# Design review: a three-helix minibinder on 5'-deoxynucleotidase

The binder covers a mostly helical face of a 5'-deoxynucleotidase from Thermoprotei, where greasy patches sit among charged side chains and exposed loop backbone. This enzyme family removes phosphate from deoxynucleoside monophosphates. All structures and binding effects described here are computed predictions; none has been measured.

Target sequence (possibly one domain of the protein): MIWLRRVINLYNLVRTGWLLRGIPPSQAETVAQHTFLVAFTSLMISRDVISKGLSVDLGKVLSMALVHDIPEAVEGDIVKWVKDRVRGDVNKLDLEALSELGLNDLKDLMLELNSEGSVEALIVKICDNLATYIQGRVYYELGFKEVNDILEGSLSSINEYVRKLPKGYNEIVKNIVNKVIRSLSDGSKE

Starting binder: MKLKDFKQFKELHQMIYQAAKNGGSKAEMARMYLEFLKKYKKFFSEKDFEEIKKELEKLIKKN

Modelled complex:
């Protein structure tokens, strides 16, 4: 299993965007920590959507969330707004990274995620940005005010992905996300 | 861009991480990132590269 030793390196791969905003390495979120928060928020939002009568495949959501940054074990952490602007087929590079890790059976899942080809993929994309926003709010409240551009970018991306959700889903997900964001600002809501 | 080009971002990450551990300023790290990206300018449209450059220059200027 060639992925075993390489994937665990995500425990030590700090996210570059935080370092560039002055977060000390000892406090900088790793890719593995980010992935946990993406998976957890994806689960909670999906369960809320289901509770309101709409269909979400929880197994797919959790699988996408856990896998979404696995290619970084090969590629390294590249700040999102740089990676988003690279010309060429970045999805192909993620699939090649999975190949190098011996994870070819995850390629279809990655392709669906990167093409935004389902409600599940869009939920994970939203939660990827929401997880970044949550971590950034923690840093902001600790006094690291320079993360503010990451907060703004994350909110912009969330709004963009919410607009892509099917009608019905987008209203529910928007309301849940707004509750999370308000809870971070209020401090008295748990 | 090929997978080998992305793997060089791992080297960039290591350089930035070490600079941060050694007390390097945000400006120094952002400058390192920008100089690295200039080698890969052809992988960005002119508009996109200018946007990236502008954002990194803001980080350089803050320190």
């Amino acid at each position: 299993m060639i992925w075993l030793r390489r994937v665990i390196n995500l425990y030590n791969l700090v996210r570059t965007g935080w370092l560039l905003r002055g977060i000390p390495p000892s406090q900088a979120e790793t890719v593995a920590q980010h992935t946990f928060l993406v998976a957890f928020t994806s689960l909670m939002i999906s369960r809320d959507v289901i509770s309101k009568g709409l269909s979400v495949d929880l197994g797919k959501v959790l699988s996408m969330a856990l896998v979404h940054d696995i290619p970084e074990a090969v590629e390294g952490d590249i700040v999102k707004w740089v990676k988003d602007r690279v010309r060429g087929d970045v999805n192909k590079l993620d699939l090649e990274a999975l190949s190098e890790l011996g994870l070819n059976d995850l390629k279809d899942l990655m392709l669906e995620l990167n093409s935004e080809g389902s409600v599940e993929a869009l939920i994970v994309k939203i939660c990827d940005n929401l997880a970044t926003y949550i971590q950034g709010r923690v840093y902001y409240e600790l006094g690291f005010k320079e993360v503010n551009d990451i907060l703004e970018g994350s909110l912009s991306s969330i709004n963009e992905y919410v607009r892509k959700l099917p009608k019905g889903y987008n209203e529910i997900v928007k309301n849940i996300v707004n509750k999370v964001i308000r809870s971070l600002s209020d401090g008295s809501k748990e | 861009m090929k997978l080998k080009d992305f793997k060089q971002f791992k080297e960039l990450h290591q350089m930035i991480y070490q600079a941060a551990k050694n007390g390097g300023s945000k400006a120094e790290m952002a400058r390192m990132y920008l100089e690295f990206l200039k080698k890969y300018k052809k992988f960005f449209s002119e508009k996109d590269f200018e946007e990236i450059k502008k954002e990194l220059e803001k980080l350089i200027k803050k320190n």

On the target, the nonpolar ground runs from Leu13, Val14, Leu19, Leu20 and Pro25 to Val74, Ile78, Val79, Trp81, Val82, Val86 and Leu93. Around it lie the acids Glu75, Glu96, Glu100 and Glu146 and the bases Arg21, Lys83, Arg85 and Arg87. The binder's helix 1 brings Leu3, Phe6, Phe9, Ile16 and Tyr17 to this surface, helix 2 brings Tyr33 and Leu37, and helix 3 brings Ile52 and Leu56. Phe44, in the loop between helices 2 and 3, covers Val82, Arg85 and Val86. This starting binder is the first baseline.

## Q8A + K10A + F43D

After Q8A + K10A + F43D, the binder likely binds much more loosely. In the baseline, helix 1's Lys10 lies against target Glu75 and Gly76, and its side chain hydrogen-bonds to the backbone of Ala73. Phe43, late in helix 2, shares a backbone-to-backbone hydrogen bond with Arg87, while Gln8 has no steady contact. The prediction gives no trustworthy placement for the variant, so its new contacts cannot be read. Losing lysine's charge and hydrogen bond beside Glu75 may contribute, but the three mutations are not separated. The baseline stays.

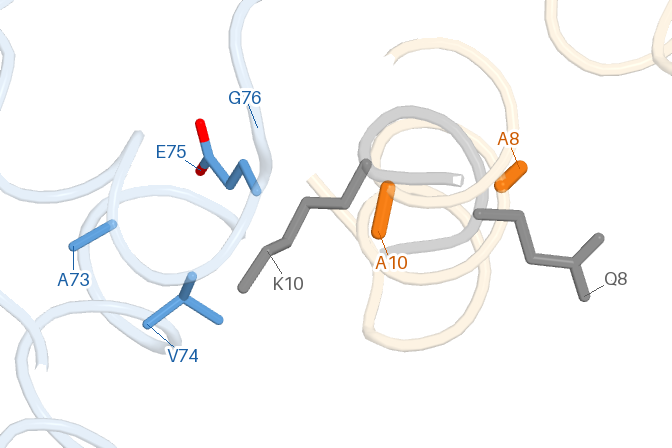
Q8A and K10A on the earlier pose, near target Ala73, Val74, Glu75 and Gly76; old side chains are gray, new ones orange and target residues blue. Dashes in these pictures mark polar contacts in a single prediction; some don't hold up in repeat predictions, and the text doesn't count them.

## A20M + A30Y + F44I + L59K

Carrying A20M + A30Y + F44I + L59K, the binder is predicted to be severely impaired in binding relative to the baseline. Ala20, in helix 1, rests on target Pro25; Ala30, in helix 2, only grazes Leu20; Phe44 covers Val82, Arg85 and Val86; and Leu59, in helix 3, lies on Arg21. No reliable docked arrangement emerges for the variant. L59K sets a positive charge where the baseline meets Arg21, a plausible source of repulsion, though any of the four could be responsible. The baseline is unchanged.

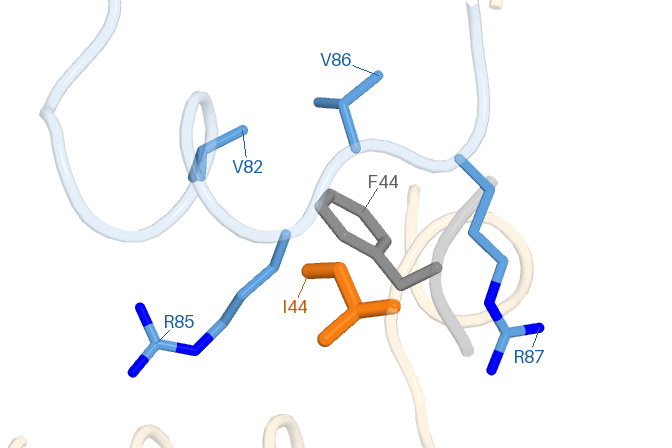
F44I near target Val82, Arg85, Val86 and Arg87.

## A30L

The helix 2 mutation A30L in the binder is predicted to strengthen binding to the target. Ala30 hardly reaches target Leu20, whereas Leu30 makes firm contact with it. The larger nonpolar side chain probably suits this greasy neighbor better. Two contacts in helix 3 drop away: the unfavorable closeness of Glu55 to Asp149, both acidic, and Lys62's contact with Glu146. Since A30L is the only mutation, the predicted gain belongs to it. This design becomes the baseline.

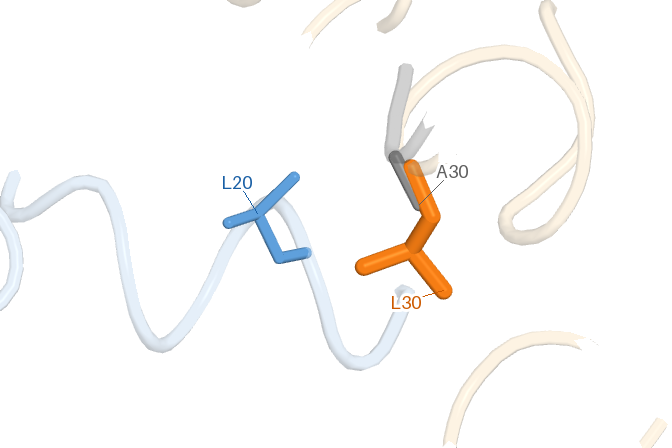
A30L beside target Leu20.

## A20S

Applied to this binder, A20S is predicted to be highly detrimental to binding the target. In the baseline, Ala20 sits against target Pro25 from the middle of helix 1. Serine is nearly as small but carries a polar hydroxyl, which may be unwelcome beside proline's nonpolar ring. The model offers no dependable pose, so the contacts cannot confirm that reading. As a single mutation, though, it shows how sensitive this position is predicted to be. The baseline keeps Ala20.

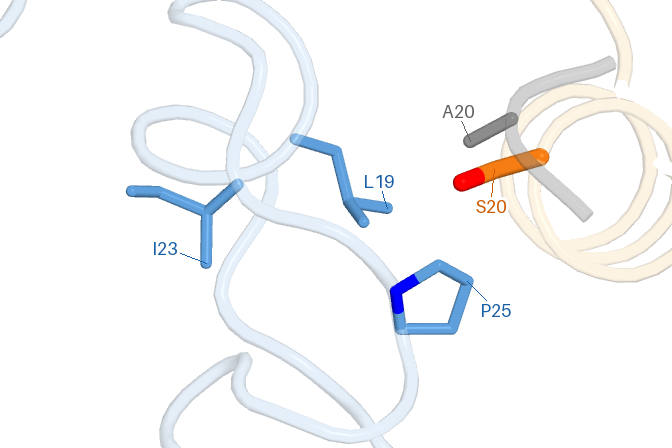
A20S near target Leu19, Ile23 and Pro25.

## F6M + H13N

After F6M + H13N, the binder likely binds tighter. Both positions are in helix 1. Phe6 touches target Glu75, Ile78, Lys83, Val86 and Leu93; Met6 keeps Glu75, Ile78 and Leu93. His13 contacts Leu13 and hydrogen-bonds to the backbone of Val14, while Asn13 contacts Leu13 and Asp77 and hydrogen-bonds to Thr16 and to the backbone of Asp77. Asparagine's compact polar side chain seems well matched to these polar partners. Leu3 also gains Ala97, and Phe44 loses a backbone hydrogen bond to Arg87. The shares of the two mutations remain unknown, and both enter the baseline.

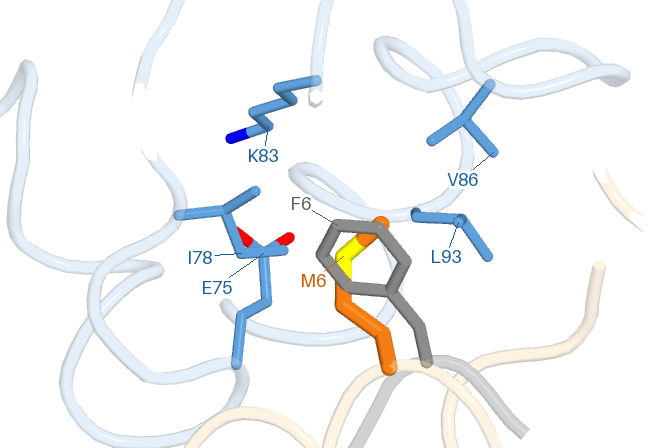
F6M near target Glu75, Ile78, Lys83, Val86 and Leu93.

## K10P

Carrying K10P, the binder is predicted to be impaired in binding relative to the baseline. Lys10 lies against target Val74, Glu75 and Gly76 and hydrogen-bonds to the backbone of Ala73, with Arg6 nearby as a like charge. Pro10 keeps only Glu75 and Gly76. The lost side-chain hydrogen bond is a likely cost. New contacts elsewhere, between the backbones of Met1 and Arg87 and between Leu3 and Glu100, do not make up for it in the prediction. Lys10 stays in the baseline.

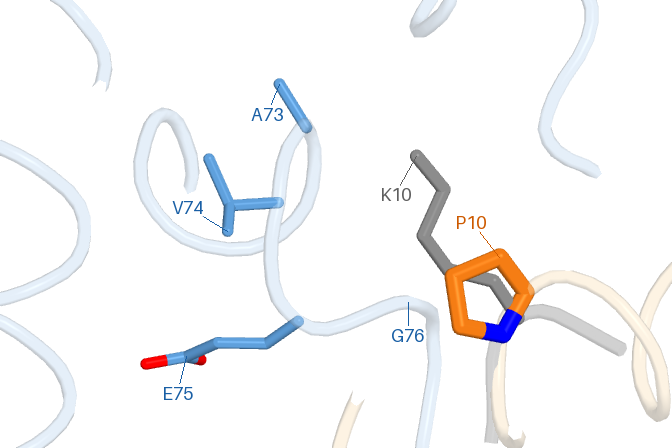
K10P near target Ala73, Val74, Glu75 and Gly76.

## F9L + N13Y + K42E

The combination F9L + N13Y + K42E in the binder is predicted to weaken binding to the target greatly. Phe9 rests on target Ile78, Asn13 holds its hydrogen bonds to Thr16 and the Asp77 backbone, and Lys42, late in helix 2, comes only loosely near Arg87. The variant has no pose worth interpreting. Tyrosine is much bulkier than asparagine and may not fit the same polar pocket, but the test does not isolate it from the other two mutations. The baseline holds.

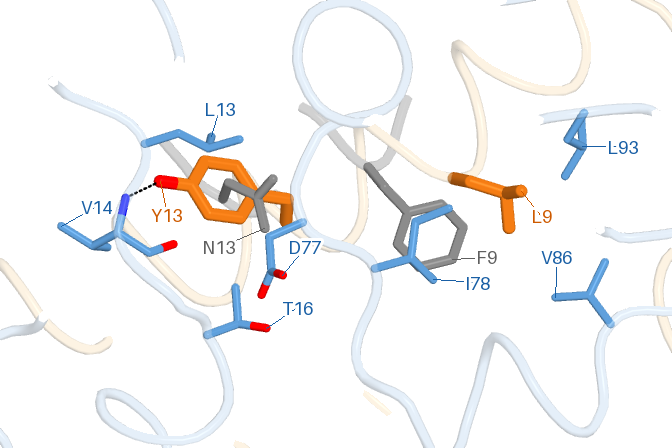
F9L and N13Y near target Leu13, Val14, Thr16, Asp77, Ile78, Val86 and Leu93.

## K10R + K26S + M29K

Applied to this binder, K10R + K26S + M29K is predicted to be beneficial for binding the target. Arg10 still contacts target Glu75 and Gly76, and its hydrogen bond now goes to the backbone of Val74. At the start of helix 2, Lys26 gives up a salt bridge with Glu146, but Ser26 hydrogen-bonds to Glu146 and to the backbone of Gly22. Lys29 adds a hydrogen bond to the backbone of Leu19, where Met29 made only faint contact. These polar links may outweigh the loss of Lys7's salt bridge with Glu100. All three mutations carry forward, with no single one credited.

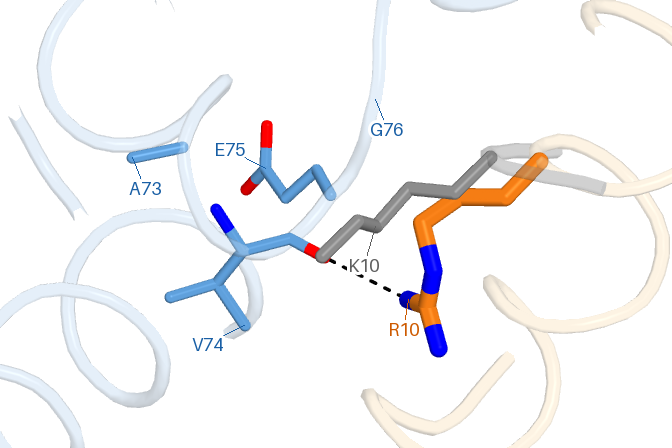
K10R near target Ala73, Val74, Glu75 and Gly76.

## M6L + K21A + L30W + E55R

After M6L + K21A + L30W + E55R, the binder likely binds much more loosely. Leu6 leaves target Ile78 and instead meets Glu75, Glu96, Ala97 and Glu100, while Leu3 loses Val74 and Glu96. Ala21 drops a faint touch on Pro25, and Trp30 spans Leu20 and Arg21. In helix 3, Arg55 still covers Trp81 but now lies close to Arg85; that pairing of like charges may be one penalty. The four mutations cannot be ranked against each other, and the baseline remains.

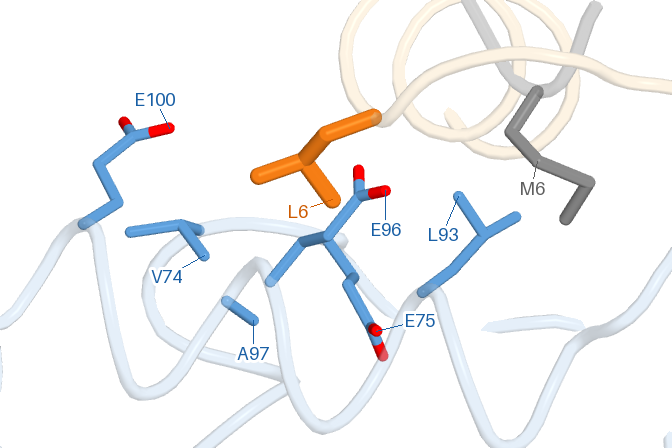
M6L near target Val74, Glu75, Leu93, Glu96, Ala97 and Glu100.

## L37Y + E51Q

Carrying L37Y + E51Q, the binder is predicted to be badly impaired in binding relative to the baseline. Leu37, in helix 2, rests on target Val82; Glu51, in helix 3, lies near Arg85. Glutamine gives up the negative charge that suits Arg85, and this may matter, although L37Y changes a nonpolar contact at the same time. The modelled complex is too uncertain to show where either new side chain goes. Neither mutation is kept.

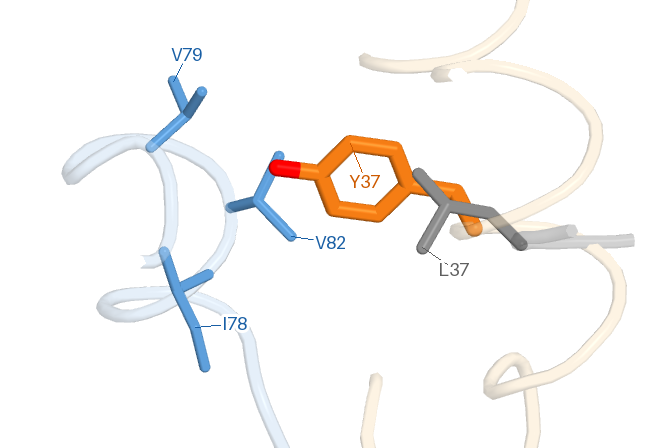
L37Y on the earlier pose, near target Ile78, Val79 and Val82.

## L3R + L30E

The pair L3R + L30E in the binder is predicted to weaken binding to the target severely. Near the start of helix 1, Leu3 touches target Val74, Glu96, Ala97 and Glu100, and its backbone hydrogen-bonds to Glu96. Leu30 covers Leu20. Both mutations replace a nonpolar side chain with a charged one, probably a poor exchange beside Val74, Ala97 and Leu20. No convincing pose is available, and the two effects stay entangled. The baseline retains both leucines.

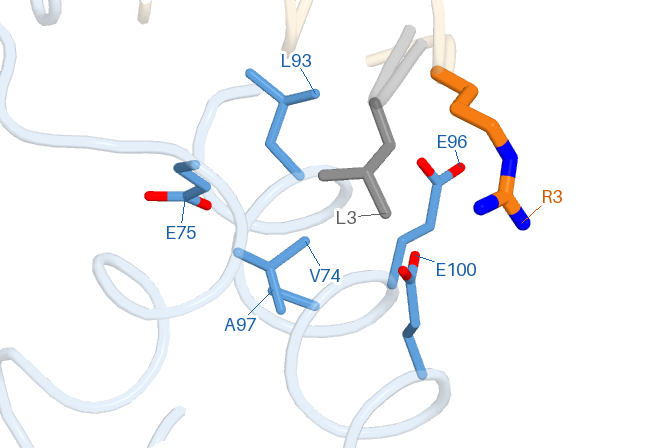
L3R on the earlier pose, near target Val74, Glu75, Leu93, Glu96, Ala97 and Glu100.

## Y17K + L37R

Applied to this binder, Y17K + L37R is predicted to be strongly detrimental to binding the target. Tyr17, in helix 1, spreads over target Val14, Leu19 and Pro25, and Leu37 covers Val82. Lysine and arginine put positive charge on these nonpolar patches, which likely costs favorable contact. The predicted placement is too unsure to say which loss dominates. The baseline stays as it is.

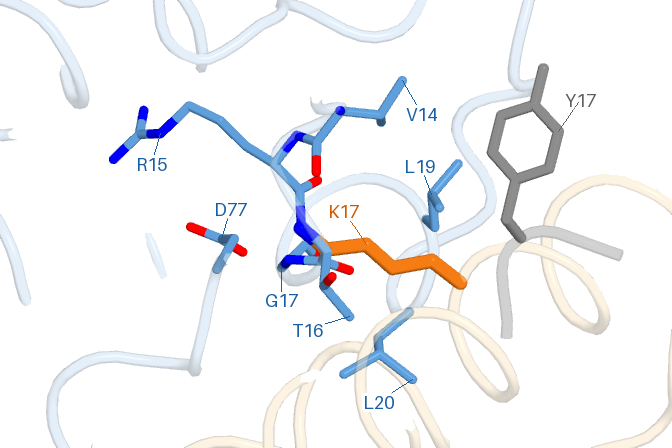
Y17K on the earlier pose, near target Val14, Arg15, Thr16, Gly17, Leu19, Leu20 and Asp77.

## F9Y + K42Q + N63H

After F9Y + K42Q + N63H, the binder likely binds far more loosely. Tyr9 still rests on target Ile78, and His63, at the binder's C-terminal end, still touches Glu146. Gln42 loses the backbone hydrogen bond to Arg87, and Ile52 loses Val82. Tyrosine's added hydroxyl may sit poorly in a nonpolar setting, but these modest contact changes do not fully explain so large a predicted drop. The baseline is kept.

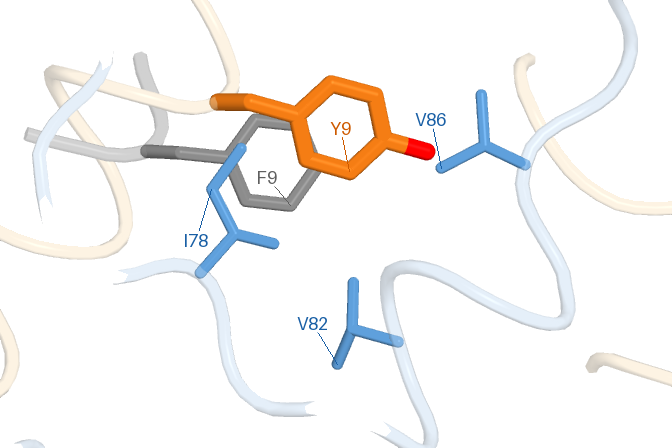
F9Y near target Ile78, Val82 and Val86.

## F9Q + N63K

Carrying F9Q + N63K, the binder is predicted to be heavily impaired in binding relative to the baseline. Phe9 contacts target Ile78, and Asn63 contacts Glu146. Glutamine replaces an aromatic, nonpolar side chain with a polar one, a likely mismatch for Ile78. Lys63 would bring an opposite charge toward Glu146, so it is the less obvious culprit, but the pair is untested separately and the model commits to no clear pose. Phe9 and Asn63 remain.

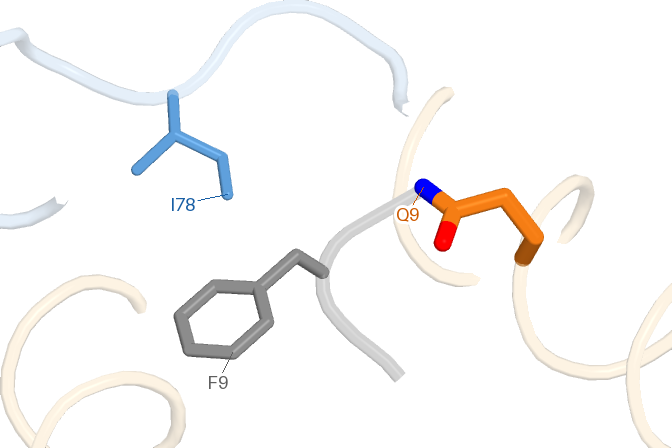
F9Q on the earlier pose, near target Ile78.

## R10P + K38E + D48G + N63S

The set R10P + K38E + D48G + N63S in the binder is predicted to strengthen binding to the target. Pro10 keeps target Glu75 and Gly76 but loses Arg10's hydrogen bond to the Val74 backbone. Position 38, in helix 2, touches nothing on the target before or after. Gly48 and Ser63 make weaker contact with Arg85 and Glu146 than Asp48 and Asn63 do. Elsewhere, Met6 regains Leu93, Lys7 regains its salt bridge with Glu100, and Asn13 regains Leu13. Those recovered contacts may explain the gain. Proline at position 10 is predicted to hurt when tested alone on an earlier baseline, so it earns no separate credit here. All four mutations join the baseline.

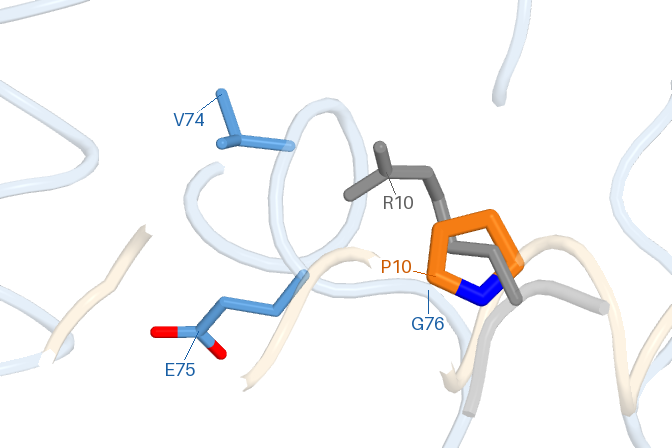
R10P near target Val74, Glu75 and Gly76.

## A20L + L56I

Applied to this binder, A20L + L56I is predicted to be very detrimental to binding the target. Ala20 fits against target Leu19 and Pro25, and Leu56, in helix 3, lies on Trp81. Leucine is considerably larger than alanine and may crowd the helix 1 contact. L56I alters side-chain shape at the same time, so the blame is shared, and the variant's own contacts cannot be trusted. The baseline does not change.

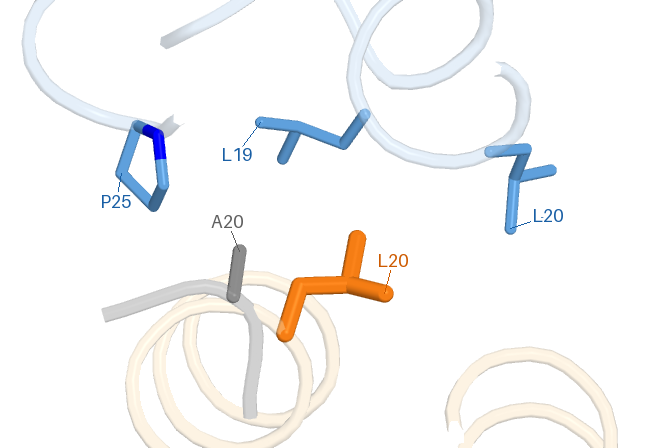
A20L near target Leu19, Leu20 and Pro25.

## L3I + M6Q + A20L

After L3I + M6Q + A20L, the binder likely binds much more loosely. All three positions are in helix 1: Leu3 on target Val74, Glu96, Ala97 and Glu100; Met6 on Glu75, Ile78 and Leu93; Ala20 on Leu19 and Pro25. Gln6 would set a polar side chain against Ile78 and Leu93, a probable loss, while the effects of L3I and A20L remain unresolved. The prediction settles on no credible arrangement. The baseline continues unaltered.

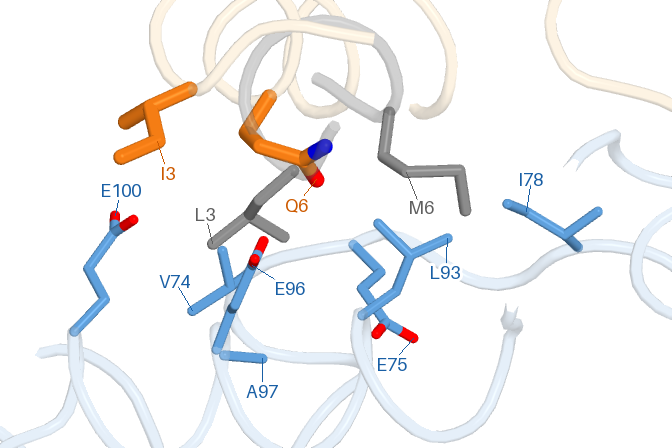
L3I and M6Q on the earlier pose, near target Val74, Glu75, Ile78, Leu93, Glu96, Ala97 and Glu100.

## K4E + M15E + M32I + K42N

Carrying K4E + M15E + M32I + K42N, the binder is predicted to be improved in binding relative to the baseline. Positions 4, 15 and 32 have no steady target contact in either design. Asn42 gains a backbone hydrogen bond to target Arg87, while Met1 loses its own backbone link to Arg87 and Ala20 loses Leu19. This mixed exchange does not explain the gain, which may arise partly within the binder itself. All four mutations are carried forward.

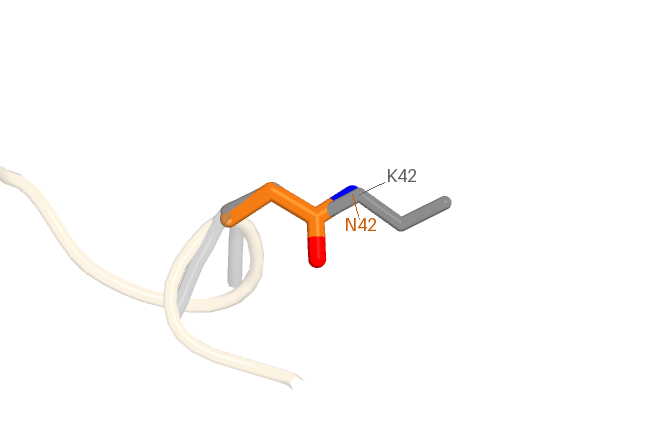
K42N on helix 2 of the binder, with no target residue close enough to be drawn.

## The best design

The last design is the overall best, with predicted binding far better than that of the starting binder. It combines K4E, F6M, K10P, H13N, M15E, K26S, M29K, A30L, M32I, K38E, K42N, D48G and N63S, and its interface is modelled with confidence.

Final binder: MKLEDMKQFPELNQEIYQAAKNGGSSAEKLRIYLEFLEKYKNFFSEKGFEEIKKELEKLIKKS

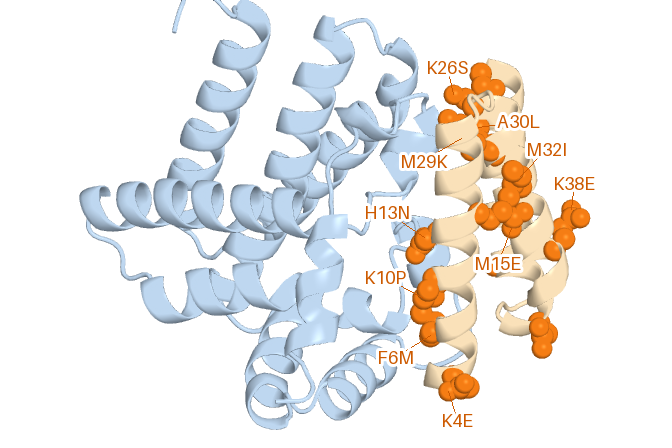
The whole final complex, with the target pale blue, the binder pale orange and the side chains that differ from the start shown as orange spheres.

## What this target wants from a binder

The predictions favor a nonpolar helix 1 face: Leu3 by Val74 and Ala97, Met6 by Ile78 and Leu93, Phe9 on Ile78, and Tyr17 across Val14, Leu19 and Pro25. Every replacement tried at Phe9 fares badly, though always in company. Position 20 wants something small and nonpolar: serine alone is predicted to fail, and leucine and methionine fail in combinations. In helix 2, Leu30 has the clearest support, because A30L is tested alone; Leu37 also appears worth keeping on Val82.

Polar groups are favored where the target offers polar partners. Asn13 serves Thr16 and Asp77, Ser26 serves Gly22 and Glu146, and Lys29 serves the Leu19 backbone. Lys7 can pair with Glu100, and Glu51 with Arg85. Position 10 depends on context, since proline appears in both a weaker and a stronger design.

The predictions advise against charge on the patches around Val14, Leu20 and Val82, against positive charge near Arg21 and Arg85, and against extra bulk at position 20. Much of this comes from mutations made together, so single changes at positions 9, 37 and 56 would be the most informative next tests.